User: What is the target, and where does the binder sit on it?

Expert: The target is a Cupin 2 conserved barrel domain-containing protein from Actinomycetes, possibly just one domain of it. The site consists mostly of loops, with a few strand residues, and mixes acidic side chains with small hydrophobic patches. Every structure and outcome here is computed; none of these binders has been made or measured.

User: The target sequence is: MDERDRRAAGPTYPYWVLERGLQGLTTMRRAELDGFVSRTLGGRAAPSAVLDVPGDFQNVSFVHLPVGWVGEWHESPYPQWVVALEGRWFIEPQDGTRVEMGPGDLHWGGDQGTDDVGGGKGHRSGQLGDGPCLLMMVQRTR

The starting design, a 66-residue minibinder, is: MNIDLDRAPNYTPEQRREFRPRLERKREVLQRAIQDQREQGLLDPDKLSPAQRNLVRINAALRAID

How do they meet?

Expert: The binder's I3 and L5 form backbone hydrogen bonds with the target's loop around D115, D116 and V117. In binder helix 2, R22 and K26 form salt bridges with target D115, while V29 and L30 rest on target L25. Helix 3 reaches target E92, Q94, G118 and G119. Each mutant is built on the best design so far, the incumbent, and compared with it.

User: What does L30F+N54Y do?

Expert: It ranks lower, so the starting design stays. Binder L30 in helix 2 lies against target L25 and D95, and N54 in helix 3 hydrogen-bonds to the backbone of target Q94. With both replaced by aromatics, the binder has no reliable placement. Crowding is plausible, but either swap could be responsible.

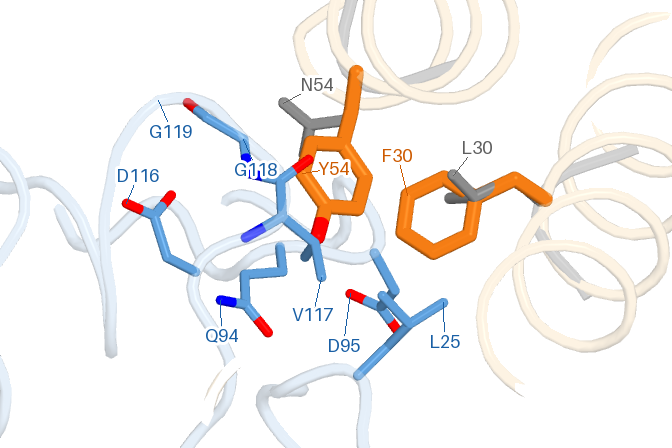
L30F+N54Y is laid onto the earlier pose, with old side chains gray, new ones orange, and target residues including L25, Q94 and D95 blue. These views use one predicted model apiece and draw its polar contacts as dashes; the discussion ignores those that don't recur across predictions.

User: What about Y11W?

Expert: This swap is computed to be favorable and enters the incumbent. Neither tyrosine nor tryptophan at this binder loop position touches the target steadily. Elsewhere, binder I3 gains contact with target V117, and binder K26 stops packing against target D115 while keeping the salt bridge. Any benefit is probably indirect, perhaps through the binder's own fold.

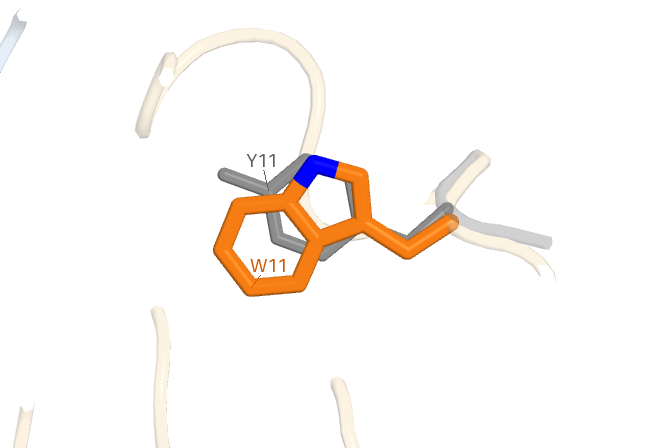
Y11W is shown with no target residue close enough to draw.

User: And K26M+R57Q?

Expert: It ranks about level, and neither swap is kept. In helix 2, methionine gives up the lysine's salt bridge to target D115 and hydrogen bond to the target Q23 backbone, but lies against target G24, L25 and V117. In helix 3, glutamine still touches target G118, without the arginine's backbone hydrogen bond or its contact with G119. Binder R53 also loses its salt bridge to target E92. The contacts don't explain why these losses cost so little.

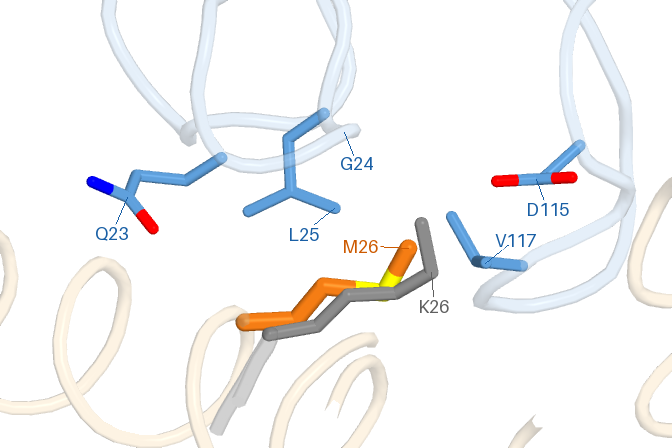
K26M appears beside target Q23, G24, L25, D115 and V117.

User: How does I3L fare?

Expert: It underperforms in silico and is dropped. In the binder's N-terminal loop, leucine keeps the backbone hydrogen bonds to target D115 and D116 but loses the isoleucine's contact with target V117. Binder K26 and I58 gain packing on target D115 and V117, respectively, without rescuing it. Isoleucine's branching near the backbone may better suit this extended stretch.

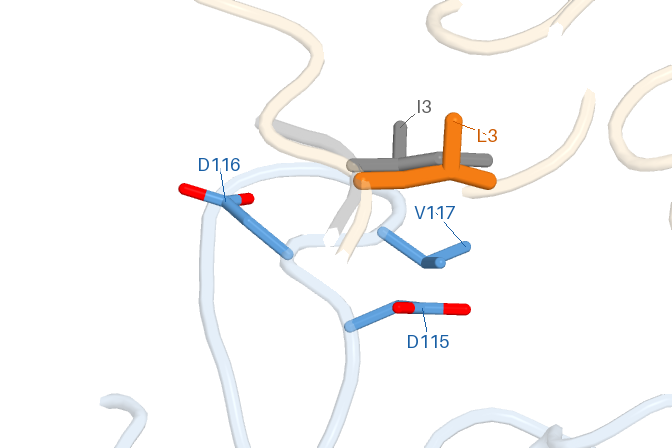
I3L is shown with target D115, D116 and V117.

User: What happens with M1Y+R25K?

Expert: The mutant is expected to be a much weaker binder and is set aside. Binder M1, at the chain's tip, only grazes target D115, while R25 in helix 2 rests on target Q23 and hydrogen-bonds to it. The mutant finds no dependable pose. Lysine's shorter reach might matter, but its effect can't be separated from the tyrosine's.

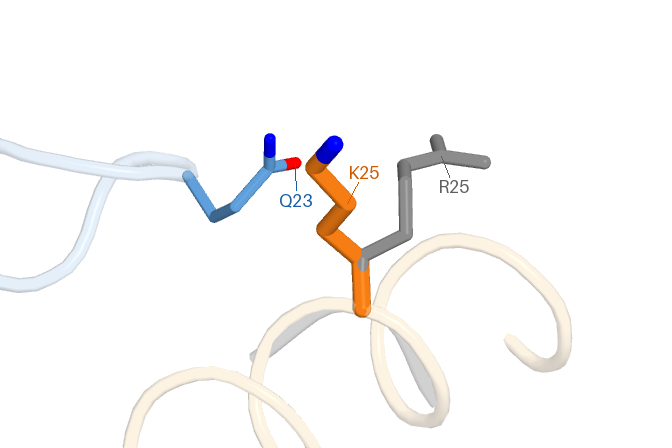
R25K is laid onto the earlier pose beside target Q23.

User: What does K26R give?

Expert: It ranks far lower, leaving the incumbent unchanged. Binder K26 lies across target L25 and V117, pairs with D115 and hydrogen-bonds to the Q23 backbone. With arginine, the placement becomes uncertain. The charge is the same, so the broader guanidinium group may fit poorly where a slender lysine fits.

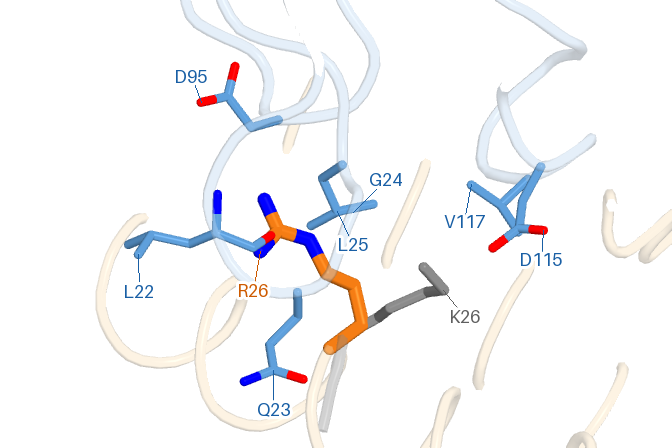
K26R is overlaid on the earlier pose near target Q23, L25, D115 and V117.

User: And D4N?

Expert: D4N is computed to be unfavorable and is not kept. Binder D4, in the N-terminal loop, touches target D116, putting like charges together. Asparagine should ease that repulsion, yet no trustworthy pose emerges. The contacts don't explain this; the aspartate may help shape the start of helix 1.

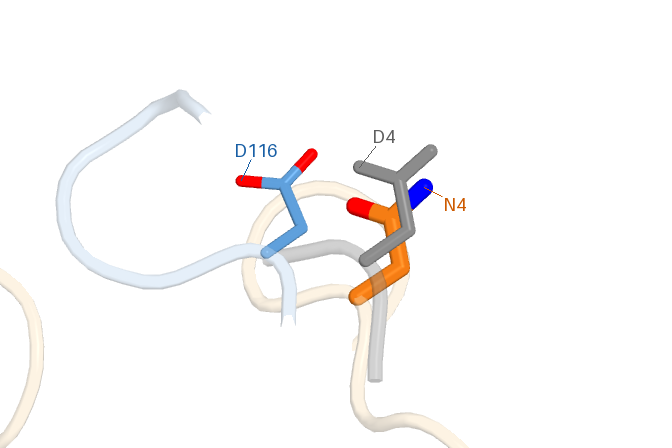
D4N is shown next to target D116.

User: How about I3F?

Expert: The mutant ranks lower, so isoleucine stays. Binder I3 nestles against target D115 and V117 while its backbone pairs with D116. With phenylalanine, the binder cannot be placed confidently. The ring is also hydrophobic, which suggests that shape matters here.

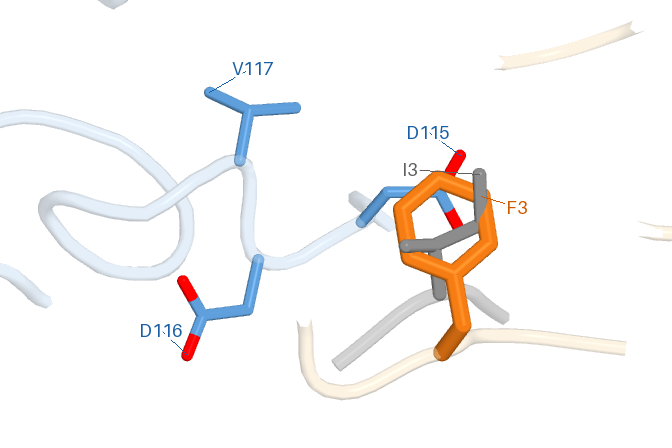
I3F appears with target D115, D116 and V117.

User: What comes of L5P+V29F?

Expert: It underperforms badly in silico and is discarded. Binder L5 in helix 1 shares a backbone hydrogen bond with target D116 and touches V117, while V29 in helix 2 sits against target L22, Q23 and L25. The mutant lacks a convincing pose. Proline has no backbone NH to donate, and phenylalanine adds bulk, so either could disrupt the fit.

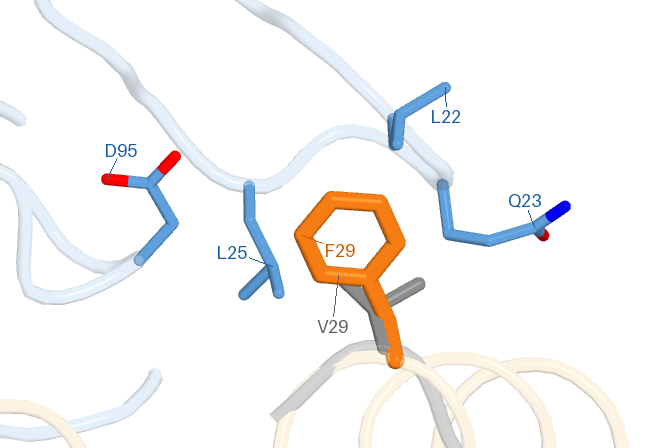
V29F is laid onto the earlier pose near target L22, Q23 and L25.

User: What about R53Y?

Expert: This one is expected to be a far weaker binder, so R53 remains. In helix 3, that arginine forms a salt bridge with target E92, although it also lies near the positive target R124. Tyrosine leaves the pose unresolved. Losing the charge pair, or having to accommodate a rigid ring, may outweigh any relief from repulsion.

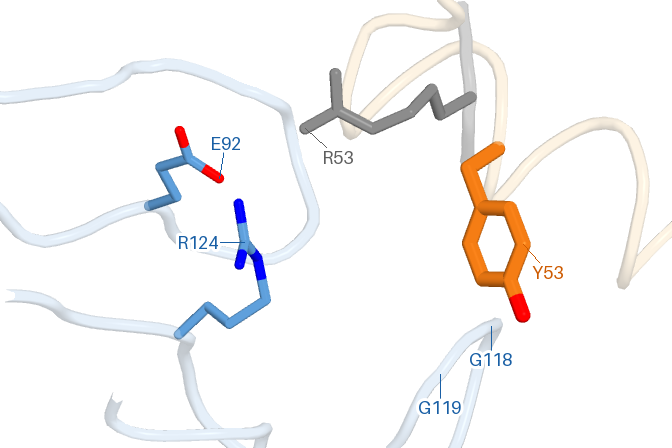
R53Y is shown with target E92, G118, G119 and R124.

User: And L5A?

Expert: It outperforms the incumbent in silico by a wide margin and replaces it, carrying Y11W along. Alanine keeps the leucine's backbone hydrogen bond to target D116 and its contact with V117. Around it, binder D6 now packs on target G118, K26 on target D115, and I58 on target V117, while binder I3 loses target V117 and binder N54 loses target G118. The smaller side chain may let the target loop settle more closely against the helices.

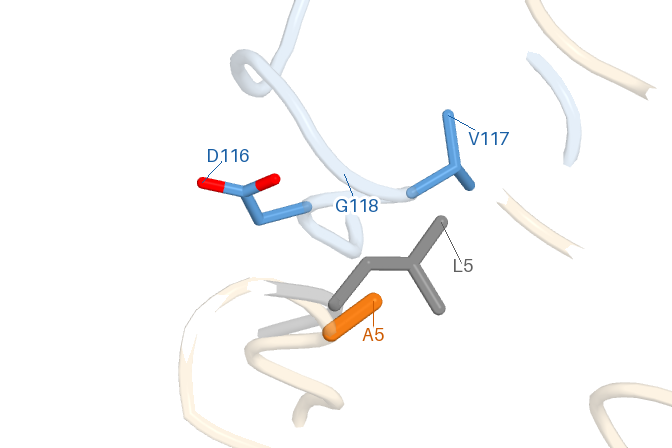
L5A appears beside target D116, V117 and G118.

User: How does K26M do alone?

Expert: It ranks lower and is not adopted. Methionine preserves the lysine's packing on target L25, D115 and V117 and adds G24, but can form neither the D115 salt bridge nor the hydrogen bond to the Q23 backbone. Binder V29 also loses contact with target L22. The charged tip seems useful in this incumbent, though the level result with R57Q, before L5A, suggests its value depends on context.

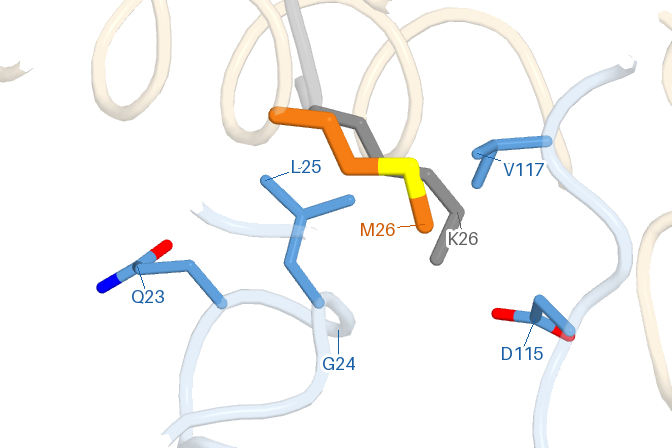
K26M is shown among target Q23, G24, L25, D115 and V117.

User: What does I58V do?

Expert: The swap is computed to be strongly unfavorable, and I58 stays. From helix 3, the isoleucine presses against target V117, whereas valine, one carbon shorter, scarcely reaches it. That hydrophobic contact appears to need the full length.

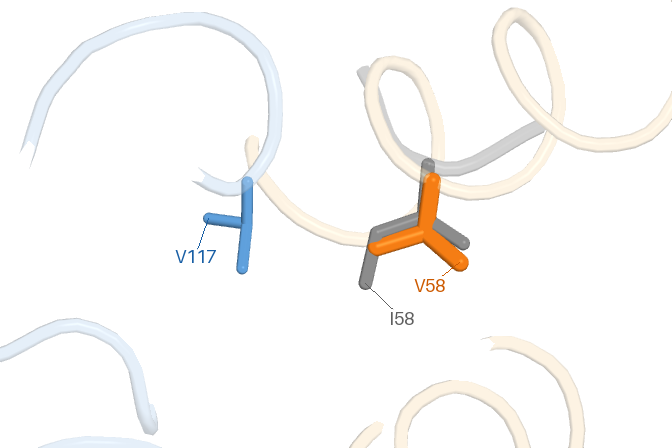
I58V is shown next to target V117.

User: How about I3K?

Expert: It ranks much lower and is dropped. Binder I3 rests on target D115 and makes backbone hydrogen bonds to D115 and D116, while the lysine mutant has no reliable pose. A positive charge might seem suited to those aspartates, but a compact, branched side chain apparently serves better.

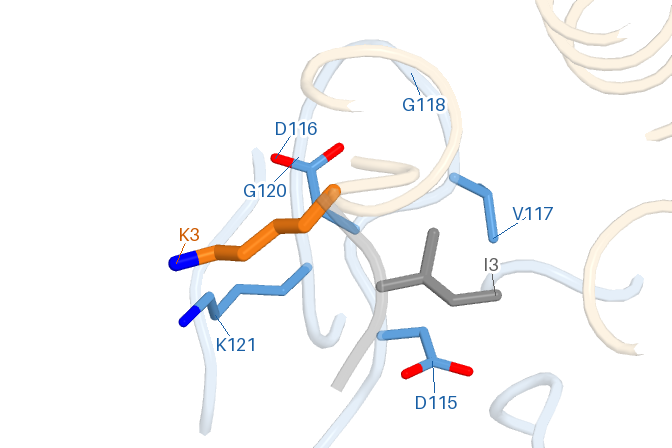
I3K is overlaid on the earlier pose near target D115, D116, V117 and K121.

User: And L30W?

Expert: A much weaker binder is expected, so leucine remains. Binder L30 fits against target L25 and D95; with tryptophan, no confident placement is found. The earlier mutant containing L30F is consistent with limited room here, though only this one isolates the position.

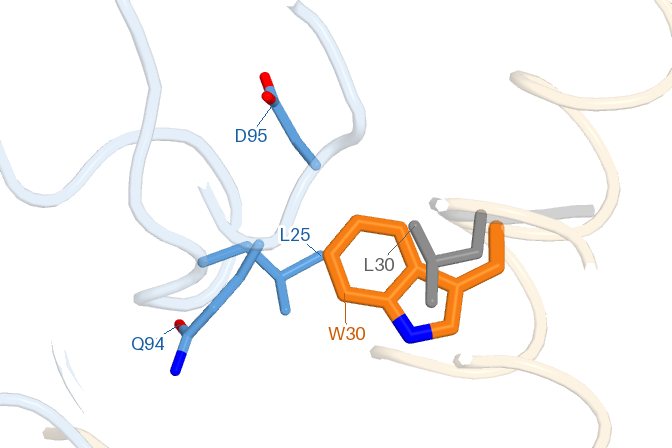
L30W is laid onto the earlier pose beside target L25, Q94 and D95.

User: What happens with V29G+P50T?

Expert: It ranks higher, and both swaps join the incumbent. In helix 2, glycine gives up the valine's packing on target L22, Q23 and L25, only brushing the latter two. In helix 3, proline merely rests on target E92, whereas threonine, which has a hydroxyl, hydrogen-bonds to it and also touches target W73 and G96.

The neighbors shift too. Binder K26 moves its hydrogen bond from the target's Q23 backbone to G24, binder Q37 bonds to the target's D95 backbone, and binder R57 reaches target V117. Binder R25 loses its bond to target Q23, and binder L30 leaves target D95. The binder may be reseating slightly, but neither swap can be credited alone.

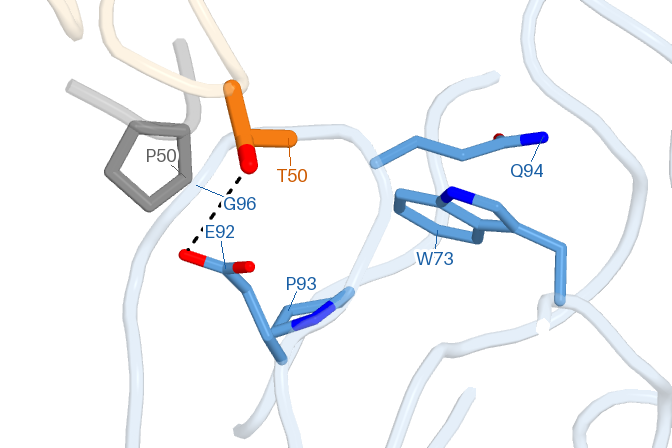
P50T appears with target W73, E92 and G96.

User: What does K26R do in this incumbent?

Expert: It again underperforms heavily in silico and is not kept. Binder K26 now bonds to the target's G24 backbone, still pairing with D115 and lying across L25 and V117. Arginine once more leaves the pose uncertain, supporting the idea that this space selects for shape as well as charge.

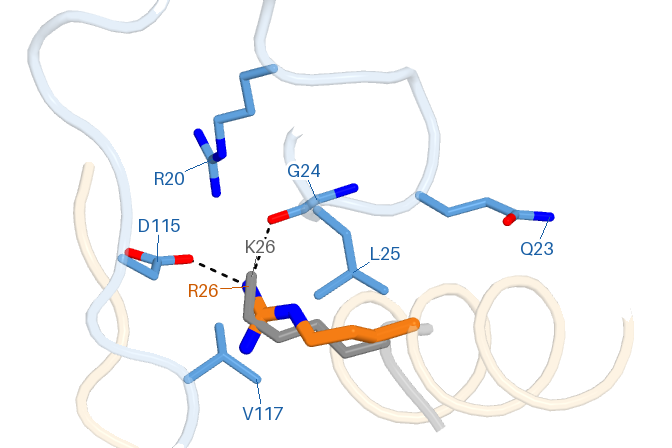
K26R is shown near target G24, L25, D115 and V117.

User: And I3G?

Expert: The mutant ranks far lower, so the incumbent stands. Glycine has no steady target contact, losing the isoleucine's packing on target D115 and backbone bonds to D115 and D116. Binder D4 picks up a bond to the target's D116 backbone but sits near the like-charged D115. Binder R22 loses its salt bridge to target D115, and K26 its bond to target G24. Glycine's flexibility probably loosens the backbone pairing.

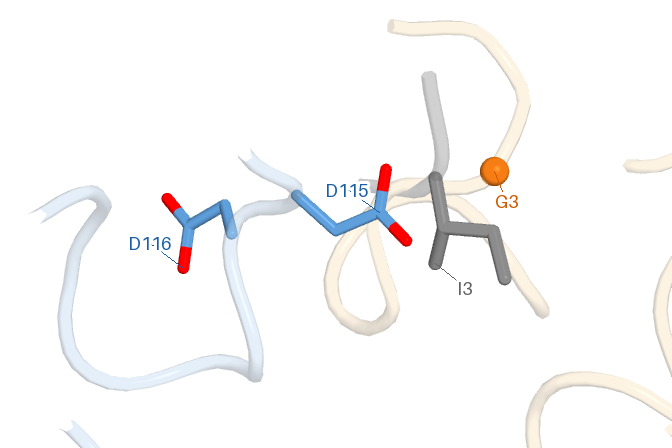
I3G is shown with target D115 and D116.

User: Which design is best overall?

Expert: The one carrying L5A+Y11W+V29G+P50T. It ranks far higher than the start, and its predicted interface is confident.

Its sequence is: MNIDADRAPNWTPEQRREFRPRLERKREGLQRAIQDQREQGLLDPDKLSTAQRNLVRINAALRAID

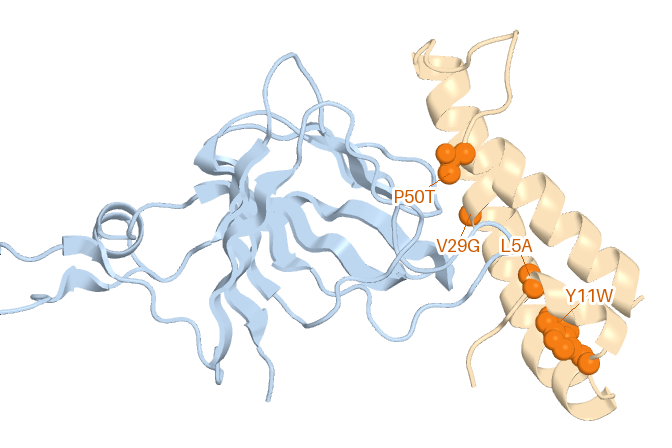
The final complex shows the target in pale blue, the binder in pale orange, and side chains that differ from the start as orange spheres.

User: What does this target want from a binder?

Expert: The predictions favor a close fit around the target's D115, D116 and V117. Binder positions 3 and 5 pair with that loop through their backbones, with isoleucine preferred at 3 and alanine over leucine at 5. Position 58 needs a hydrophobic side chain long enough to reach target V117. Lysine at 26 combines slender packing with a salt bridge to target D115, which binder R22 also engages.

Beyond that loop, binder L30 covers target L25, and binder Q37, N54 and R57 hydrogen-bond to the target backbone. Threonine at 50, against target E92, is favored together with glycine at 29, and tryptophan at 11 seems to help indirectly.

The predictions argue against arginine at 26, tryptophan at 30, tyrosine at 53, valine at 58, and every replacement tried at 3. Even neutralizing binder D4 beside target D116 is computed to be unfavorable, so charge matching alone is a poor guide to this site.